# Reading a minibinder's interface with RecX

The target is the bacterial regulatory protein RecX: MTAKAAVNPVAAAFRFLAIRSHGISELKAKLKRKGFDDDAVISAVNHLIEIDAVNDERFAFEFAASRLRNKNWGPRKVAAELAARGVSQEIIGRVAGGVTHEREAELVKEALTKWFKKTACSTPLDRKAFAKAVRHLTGRGFGLDVTLDALRRLGDDEAS

The starting design is a 64-residue minibinder: MKSPEEALKEAQEALEKHNVSPRTAEILERMARKFERTPALSEKIRQKLKKAFEEFAEVIEEEA

Backbone model:
Amino acid sequence: MTAKAAVNPVAAAFRFLAIRSHGISELKAKLKRKGFDDDAVISAVNHLIEIDAVNDERFAFEFAASRLRNKNWGPRKVAAELAARGVSQEIIGRVAGGVTHEREAELVKEALTKWFKKTACSTPLDRKAFAKAVRHLTGRGFGLDVTLDALRRLGDDEAS
Amino acid sequence: MKSPEEALKEAQEALEKHNVSPRTAEILERMARKFERTPALSEKIRQKLKKAFEEFAEVIEEEA
């Protein structure tokens, strides 16, 4: 007997899903790379959607939760990465747009704490370090207003 | 001819028999929850879930 072959695209999809969560577009692409023709891929993915084995909204919420909590990404970066993965703008709006200003402020504060430890900067930040922190946090997808507020409250207290 | 309920039970038994990852267990639990929480499922969906339970059990056995 040669190596085991995937009998059908649904079984192949379950093997992919067992490793990690997938969005619909990625799952289709992986099934095509496995050699299933377009009609077989479409039929299998539609089947998996109907039985709730794959769901872009569930994928997007899980993706966002992981990145916001564990990678210190801001919601703008989460939105961009979900879009790159083929998730609809409607779902992205609910997932990334659902991050409240208060929640984003908490997340940026956590990211800022990590940045302080990495850079070993003392407070208050000088203007050069402040600008660098702004670029770092906004580059991770945090909004400018929430970033500036966090930095002014924690490190760059020129009012003290 | 196996009922969808029997196919689910066999997939659950395969899951317990093998030391599978939490993710593999989560996939089956989600499909089972859909099956159990929607008692007025159309026969079309019930047969799709039956086939999914059978395919999932085979995936578990092959990966073990």
């Amino acid at each position: 007997m040669t190596a085991k072959a995937a009998v059908n695209p649904v079984a192949a999809a379950f093997r992919f899903l067992a490793i990690r969560s997938h969005g619909i577009s990625e799952l289709k692409a992986k099934l095509k790379r496995k050699g299933f023709d377009d009609d077989a891929v479409i039929s299998a993915v539609n089947h998996l959607i109907e039985i709730d084995a794959v769901n872009d909204e569930r994928f997007a919420f899980e993706f966002a939760a992981s990145r916001l909590r564990n990678k210190n990404w801001g919601p703008r970066k989460v939105a961009a990465e979900l879009a790159a993965r083929g998730v609809s703008q409607e779902i992205i709006g609910r997932v990334a747009g659902g991050v409240t200003h208060e929640r984003e402020a908490e997340l940026v504060k956590e990211a800022l704490t990590k940045w302080f430890k990495k850079t070993a900067c003392s407070t208050p930040l000088d203007r050069k370090a402040f600008a660098k922190a702004v670029r770092h946090l906004t580059g991770r997808g945090f909004g400018l207003d929430v970033t500036l507020d966090a930095l002014r409250r924690l490190g760059d207290d020129e009012a003290s | 001819m196996k009922s969808p309920e029997e196919a689910l039970k066999e997939a659950q038994e395969a899951l317990e028999k093998h030391n599978v990852s939490p993710r593999t267990a989560e996939i089956l639990e989600r499909m089972a929850r859909k099956f159990e929480r929607t008692p007025a499922l159309s026969e079309k969906i019930r047969q799709k879930l039956k086939k999914a339970f059978e395919e999932f059990a085979e995936v578990i056995e092959e990966e073990a």

The site on RecX is mostly helical. One stretch presents Ala11, Phe14, Leu17 and Ala18 as a hydrophobic surface, with Arg15 alongside. Another presents His47, Glu50 and Ile51, and Arg58 lies further along the chain. The binder faces this site with its second and third helices.

All structures and binding outcomes here are computational estimates, and none has been measured. Each mutant is made from the current lead, the best binder so far, and compared with it.

## 1. R30P + I45V

What happens with proline in helix 2 and a smaller branched residue in helix 3?

Prediction: A large loss. In the current lead, Arg30 lies against the target's Arg58 despite their like charges, while Ile45 only grazes the target's Glu50. The mutant cannot be placed reliably on RecX. Proline disrupting the helix is a likely cause, though neither replacement is tested alone.

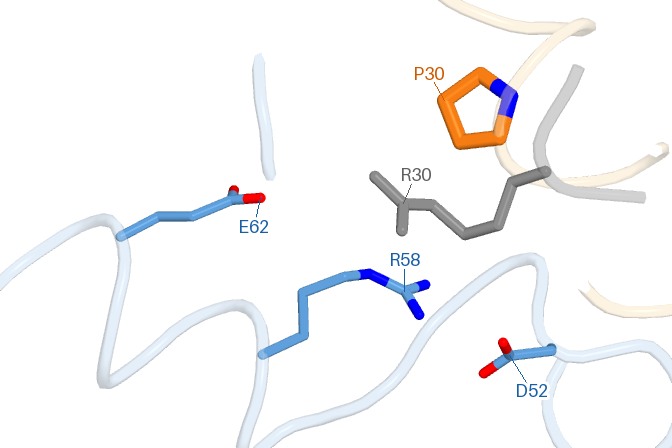
R30P overlaid on the earlier pose, with the old side chain gray, the new one orange, and the target's Asp52, Arg58 and Glu62 blue. Dashes in these pictures mark polar contacts in a single prediction; some don't hold up in repeat predictions, and the text doesn't count them.

## 2. K48S

How does a short, polar serine compare with lysine in helix 3?

Prediction: Essentially no change. The binder's Lys48 rests against the target's His47 and forms a salt bridge with its Glu50. Serine instead hydrogen-bonds to that histidine, and the binder's Arg30 picks up the target's Asp52. The new contacts may offset the old, and the starting design remains the current lead.

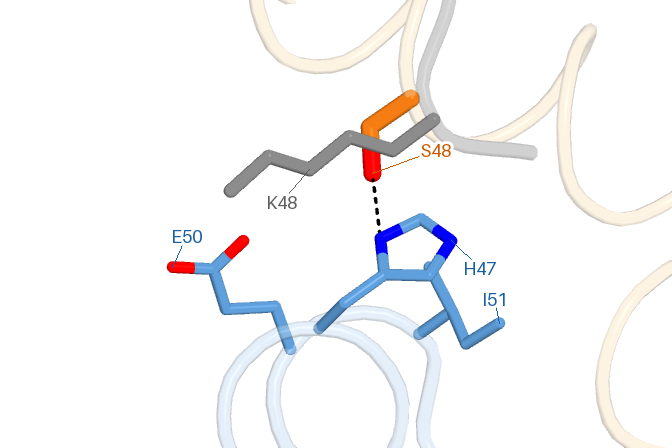
K48S beside the target's His47, Glu50 and Ile51.

## 3. K48L

And if the same position takes leucine?

Prediction: A loss, and the binding pose becomes uncertain. Leucine's side chain can make neither lysine's salt bridge nor serine's hydrogen bond. In this starting background, at least, a polar link to the target's His47 or Glu50 may help.

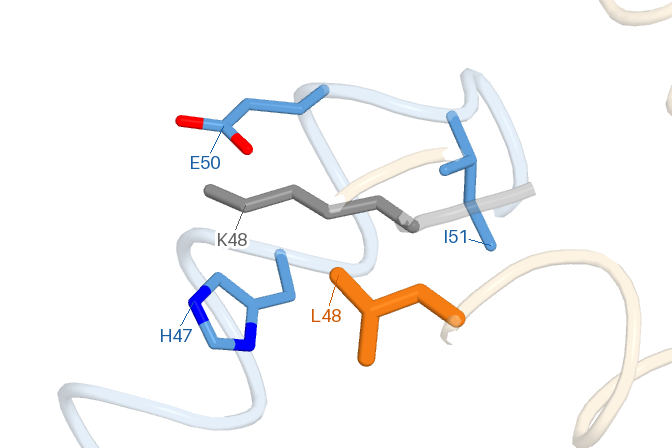
K48L with the target's His47, Glu50 and Ile51.

## 4. R23M

What follows when methionine replaces an arginine in helix 2?

Prediction: Neither gain nor loss. The binder's Arg23 hydrogen-bonds to the backbone of the target's Leu17 and touches its Ala18, Arg20 and Ser21. Methionine keeps only the Ala18 and Arg20 contacts, which suggests that the charge and hydrogen bond contribute little overall. The current lead keeps arginine.

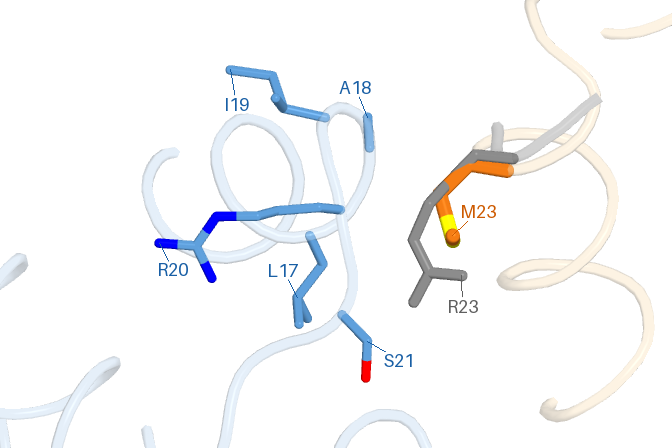
R23M along the target's stretch from Leu17 to Ser21.

## 5. F56Y

What does one added hydroxyl do in helix 3?

Prediction: It brings a large loss. The binder's Phe56 sits against the target's Phe14, whereas the tyrosine mutant has no dependable pose. A hydroxyl is costly to bury without a hydrogen-bond partner, and it may also crowd this aromatic pair.

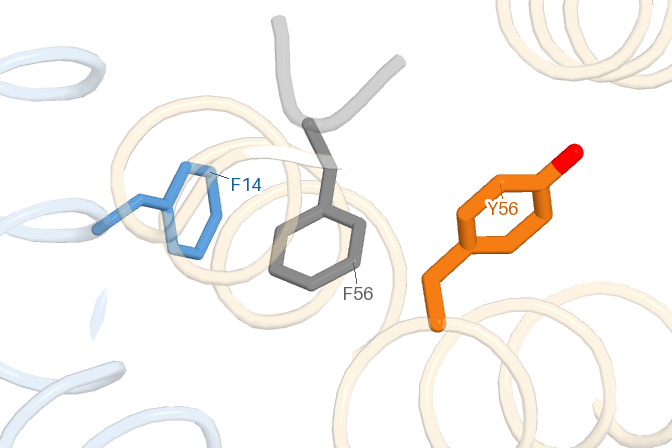
F56Y overlaid on the earlier pose, next to the target's Phe14.

## 6. I27E + E62K

Suppose helix 2 acquires a negative charge while a charge in helix 3 is reversed?

Prediction: The loss is large, with no trustworthy pose. The binder's Ile27 normally covers the target's Phe14, Leu17 and Ala18, and the binder's Glu62 pairs with the target's Arg15. One replacement would bring charge onto a hydrophobic patch and the other would bring two positive charges together. Either could be responsible.

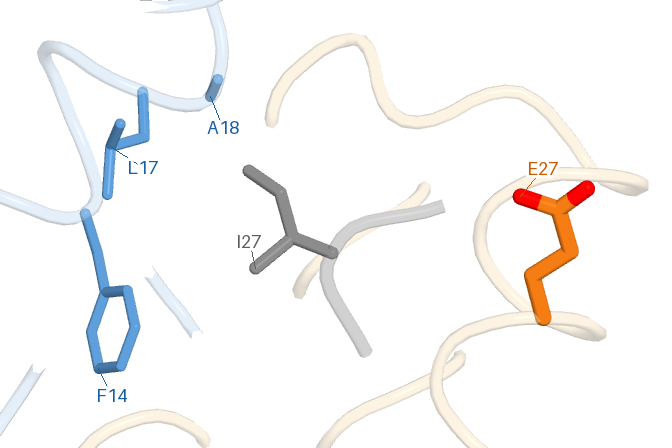
I27E overlaid on the earlier pose, with the target's Phe14, Leu17 and Ala18.

## 7. R30K

How does lysine fare in place of arginine at position 30?

Prediction: A loss, even though the charge is conserved. The binder's Arg30 contacts the target's Arg58, and with lysine the pose is unresolved. Arginine's flat guanidinium group can stack against another, so shape may matter here more than the apparent repulsion.

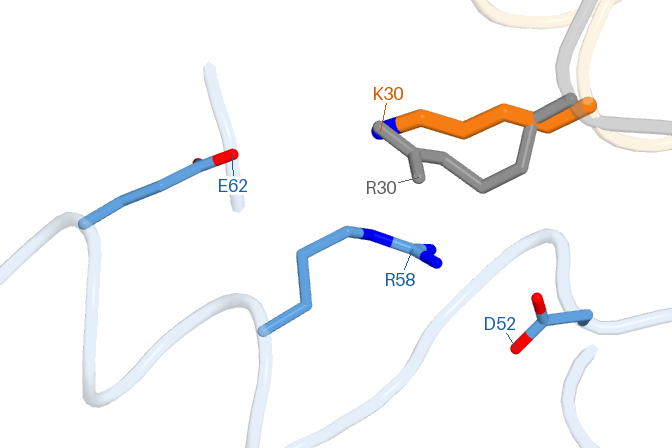
R30K near the target's Asp52, Arg58 and Glu62.

## 8. K48L + E62D

What if leucine at 48 comes with a shorter acid at 62?

Prediction: This pair gives a loss and no reliable pose. Leucine removes the salt bridge to the target's Glu50, and aspartate has less reach toward its Arg15. K48L alone already gives a predicted loss, so this says little about aspartate.

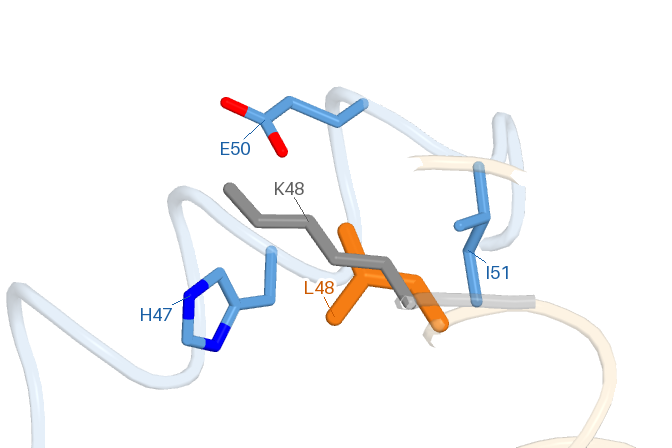
K48L facing the target's His47, Glu50 and Ile51.

## 9. K34I + F56W

How does the design respond to isoleucine in helix 2 and a bigger ring in helix 3?

Prediction: With a large loss. The current lead sets Lys34 against the target's Ile51 and Phe56 against the target's Phe14, but the mutant's placement is uncertain. Both tyrosine and tryptophan may be too large for position 56, although K34I could also contribute.

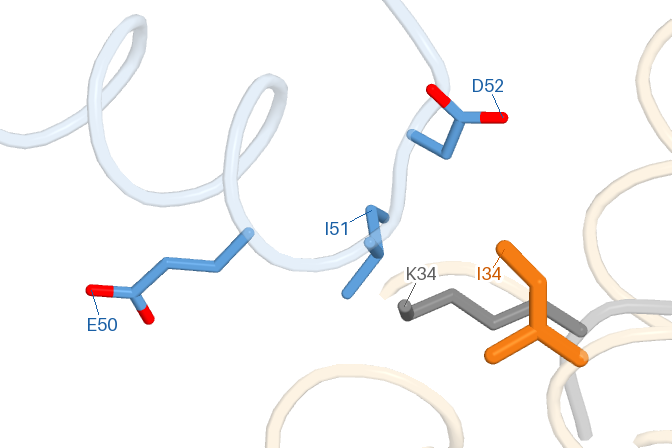
K34I near the target's Glu50, Ile51 and Asp52.

## 10. R23F + I27A

What comes of an aromatic ring at 23 and alanine one helical turn away?

Prediction: A large loss, without a credible pose. Alanine would cover much less of the target's Phe14, Leu17 and Ala18 than the binder's Ile27 does. Since position 23 tolerates methionine, suspicion falls on I27A, but the bulky phenylalanine is not cleared.

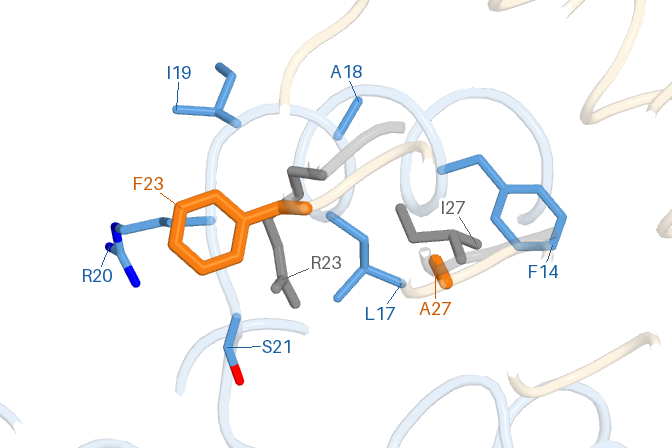
R23F + I27A with the target's Phe14 and Leu17 through Ser21.

## 11. R23V

Where does a short, branched valine at 23 leave the design?

Prediction: About level with the current lead, which stays. Of arginine's contacts, valine retains only the one with the target's Ala18. As with methionine, the backbone hydrogen bond seems dispensable: a residue can touch a lot of surface without adding much.

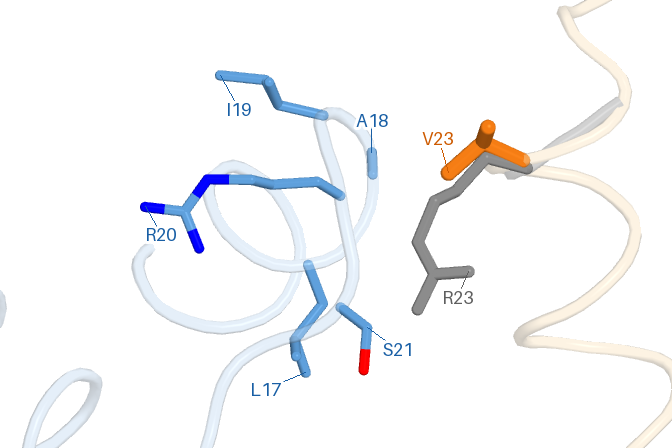
R23V beside the target's Leu17 through Ser21.

## 12. I27E + E63Y

What if glutamate at 27 is paired with tyrosine near the binder's C-terminus?

Prediction: A large loss results, and the pose is undetermined. The binder's Glu63 only brushes the target's Arg15, whereas its Ile27 lies on the hydrophobic patch. Both I27E mutants fare badly, which is consistent with a penalty for burying charge, though neither isolates it.

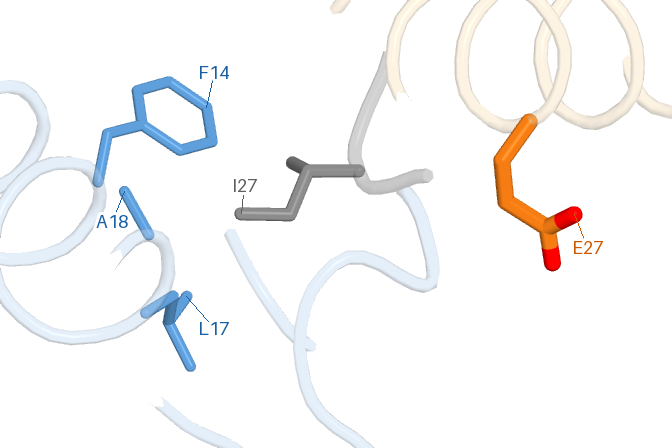
I27E superimposed on the earlier pose, beside the target's Phe14, Leu17 and Ala18.

## 13. I27N + R30Y

How do asparagine and tyrosine fare on neighbouring turns of helix 2?

Prediction: Together they produce a large loss, with no convincing pose. Asparagine would put a polar amide by the target's Phe14, and tyrosine removes the arginine that meets the target's Arg58. Both are plausible causes, since even lysine at 30 gives a predicted loss.

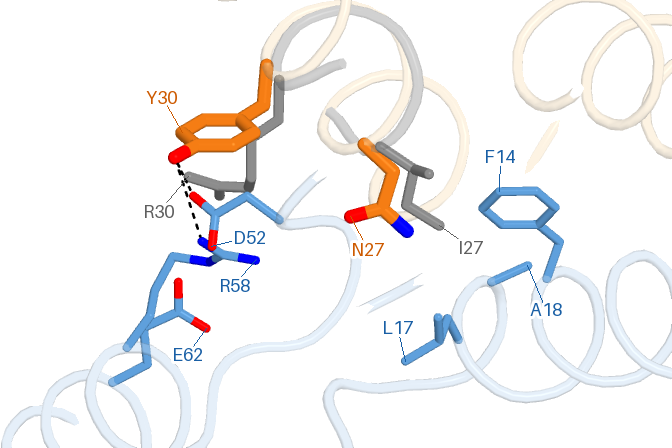
I27N + R30Y with the target's Phe14, Leu17, Ala18, Asp52, Arg58 and Glu62.

## 14. A52V + E62I

What do two branched hydrophobic residues do in helix 3?

Prediction: The mutant shows a large loss and cannot be positioned with confidence. The binder's Ala52 lies near the target's Phe14, where valine may not fit, and isoleucine cannot keep the salt bridge to the target's Arg15. Beta-branched residues may also destabilize the helix. These effects cannot be separated here.

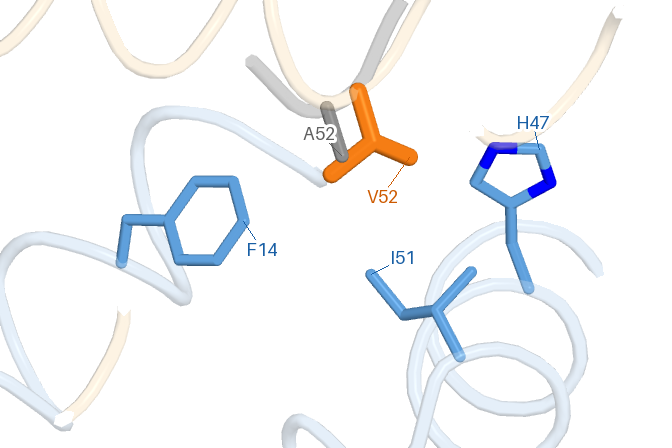
A52V among the target's Phe14, His47 and Ile51.

## 15. L49F

What happens when a leucine in helix 3 becomes phenylalanine?

Prediction: A large gain, and this mutant becomes the current lead. Like leucine, the binder's Phe49 contacts the target's Ile51, but its surroundings shift. The binder's Lys48 adds a backbone hydrogen bond with the target's His47, and the binder's Lys51 meets that histidine too. The binder's Arg30 reaches the target's Asp52, while its own Lys34 leaves the target's Ile51. The broader ring may fill the space better and reseat the helices.

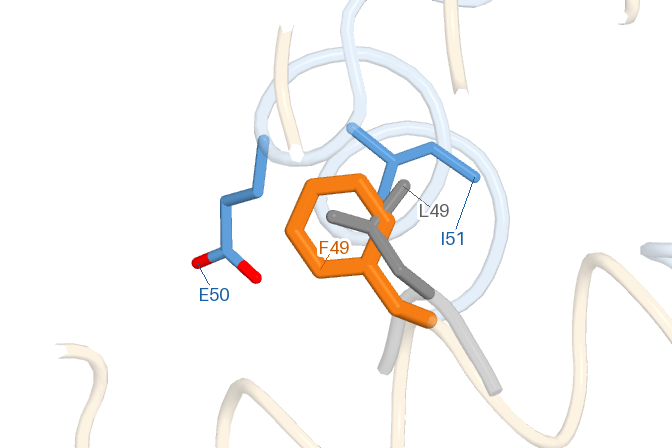
L49F next to the target's Glu50 and Ile51.

## 16. I45M + K48L

With Phe49 in the binder, what do methionine at 45 and leucine at 48 do?

Prediction: No appreciable change, so neither is adopted. Methionine makes fuller contact with the target's Glu50 than isoleucine does. Leucine gives up the salt bridge to that glutamate but keeps the packing and backbone hydrogen bond with the target's His47, from which the binder's Lys51 withdraws. Either Met45 or Phe49 in the binder may cushion the earlier cost of K48L.

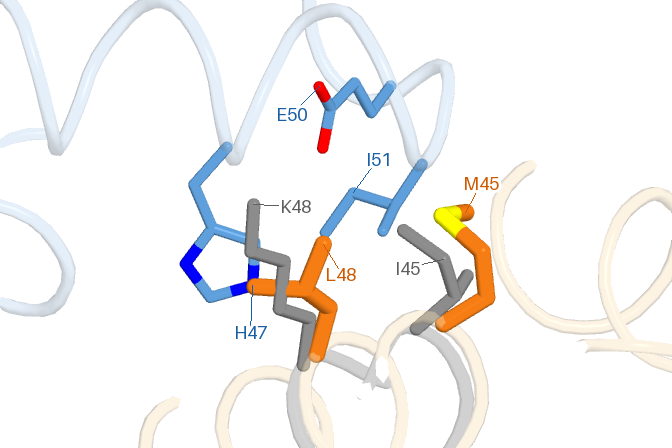
I45M + K48L beside the target's His47, Glu50 and Ile51.

## 17. K48L + E55T

And if leucine at 48 is joined by threonine two turns along helix 3?

Prediction: A gain, and both replacements pass into the current lead. The binder's Glu55 hydrogen-bonds to the target's Asn8 and touches its Phe14. Threonine drops that bond and nestles against the target's Val10, Ala11 and Phe14, a nonpolar surface that plausibly suits its methyl group.

The binder's Leu48 keeps the backbone hydrogen bond with the target's His47 and touches the target's Glu50 without a salt bridge. Elsewhere, the binder's Ile27 and Ile45 gain packing with the target's Ala18 and Glu50, respectively, while the binder's Arg23 and Lys51 part from the target's Ser21 and His47. E55T is a tempting explanation, but it is never tested alone.

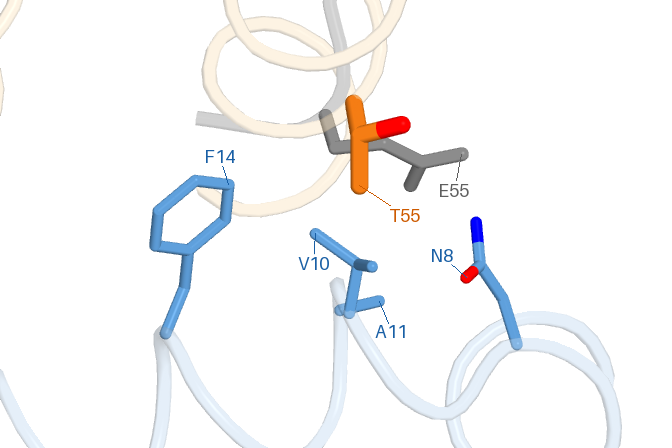
E55T with the target's Asn8, Val10, Ala11 and Phe14.

## 18. A52E + F56L

What is the effect of glutamate at 52 together with leucine at 56?

Prediction: A large loss, so the current lead stands. The binder's Ala52 now only skims the target's Phe14, His47 and Ile51, whereas glutamate presses a charged side chain against its Val10 and Ile51. Leucine still reaches the target's Phe14, but without an aromatic face. The binder's Ile27 also loses the target's Ala18, and the backbone hydrogen bond from position 48 disappears. Crowding, buried charge and poorer packing could each contribute.

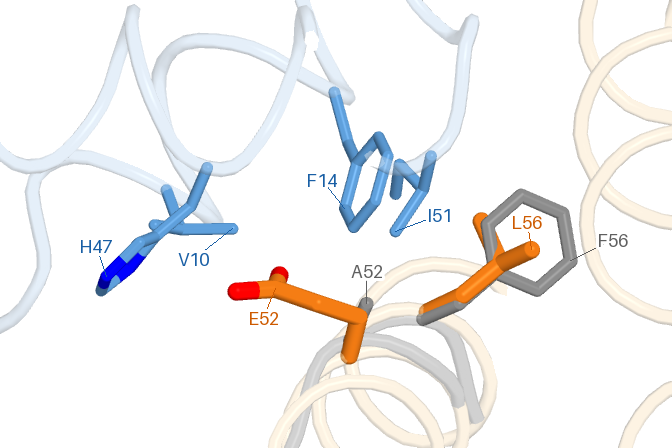
A52E + F56L among the target's Val10, Phe14, His47 and Ile51.

## What does RecX want from a binder?

The best design overall carries L49F + K48L + E55T, a large predicted gain over the start: MKSPEEALKEAQEALEKHNVSPRTAEILERMARKFERTPALSEKIRQLFKKAFETFAEVIEEEA

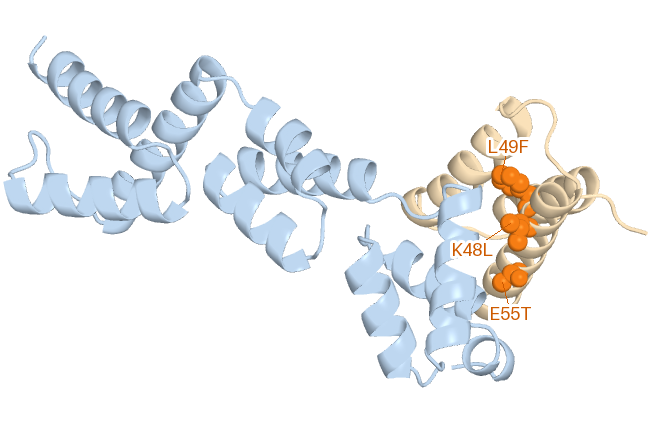
The whole final complex, with the target pale blue, the binder pale orange and the side chains that differ from the start as orange spheres.

This complex is modelled with confidence, and the predictions favor hydrophobic cover over the target's Phe14 and Ile51, supplied by the binder's Ile27, Met31, Phe49 and Phe56. Phenylalanine has the clearest support: at 49 it alone gives a large predicted gain, and at 56 even tyrosine gives a large predicted loss.

Around that core, they favor arginine at binder position 30, which in the final model contacts the target's Arg58 and forms a salt bridge with the target's Glu62. The binder's Thr55 and Leu48 are favored as a pair, with Phe49 present. The binder's own Glu62 pairs with the target's Lys4 and Arg15 and looks worth keeping, although it is never changed alone. Binder position 23 is more permissive, accepting methionine or valine.

The predictions argue against polar or very small residues at binder position 27, proline at 30, larger or charged residues at 52, and departures from phenylalanine at 56. Most of these warnings come from paired replacements, so they are less certain than the lessons from single ones.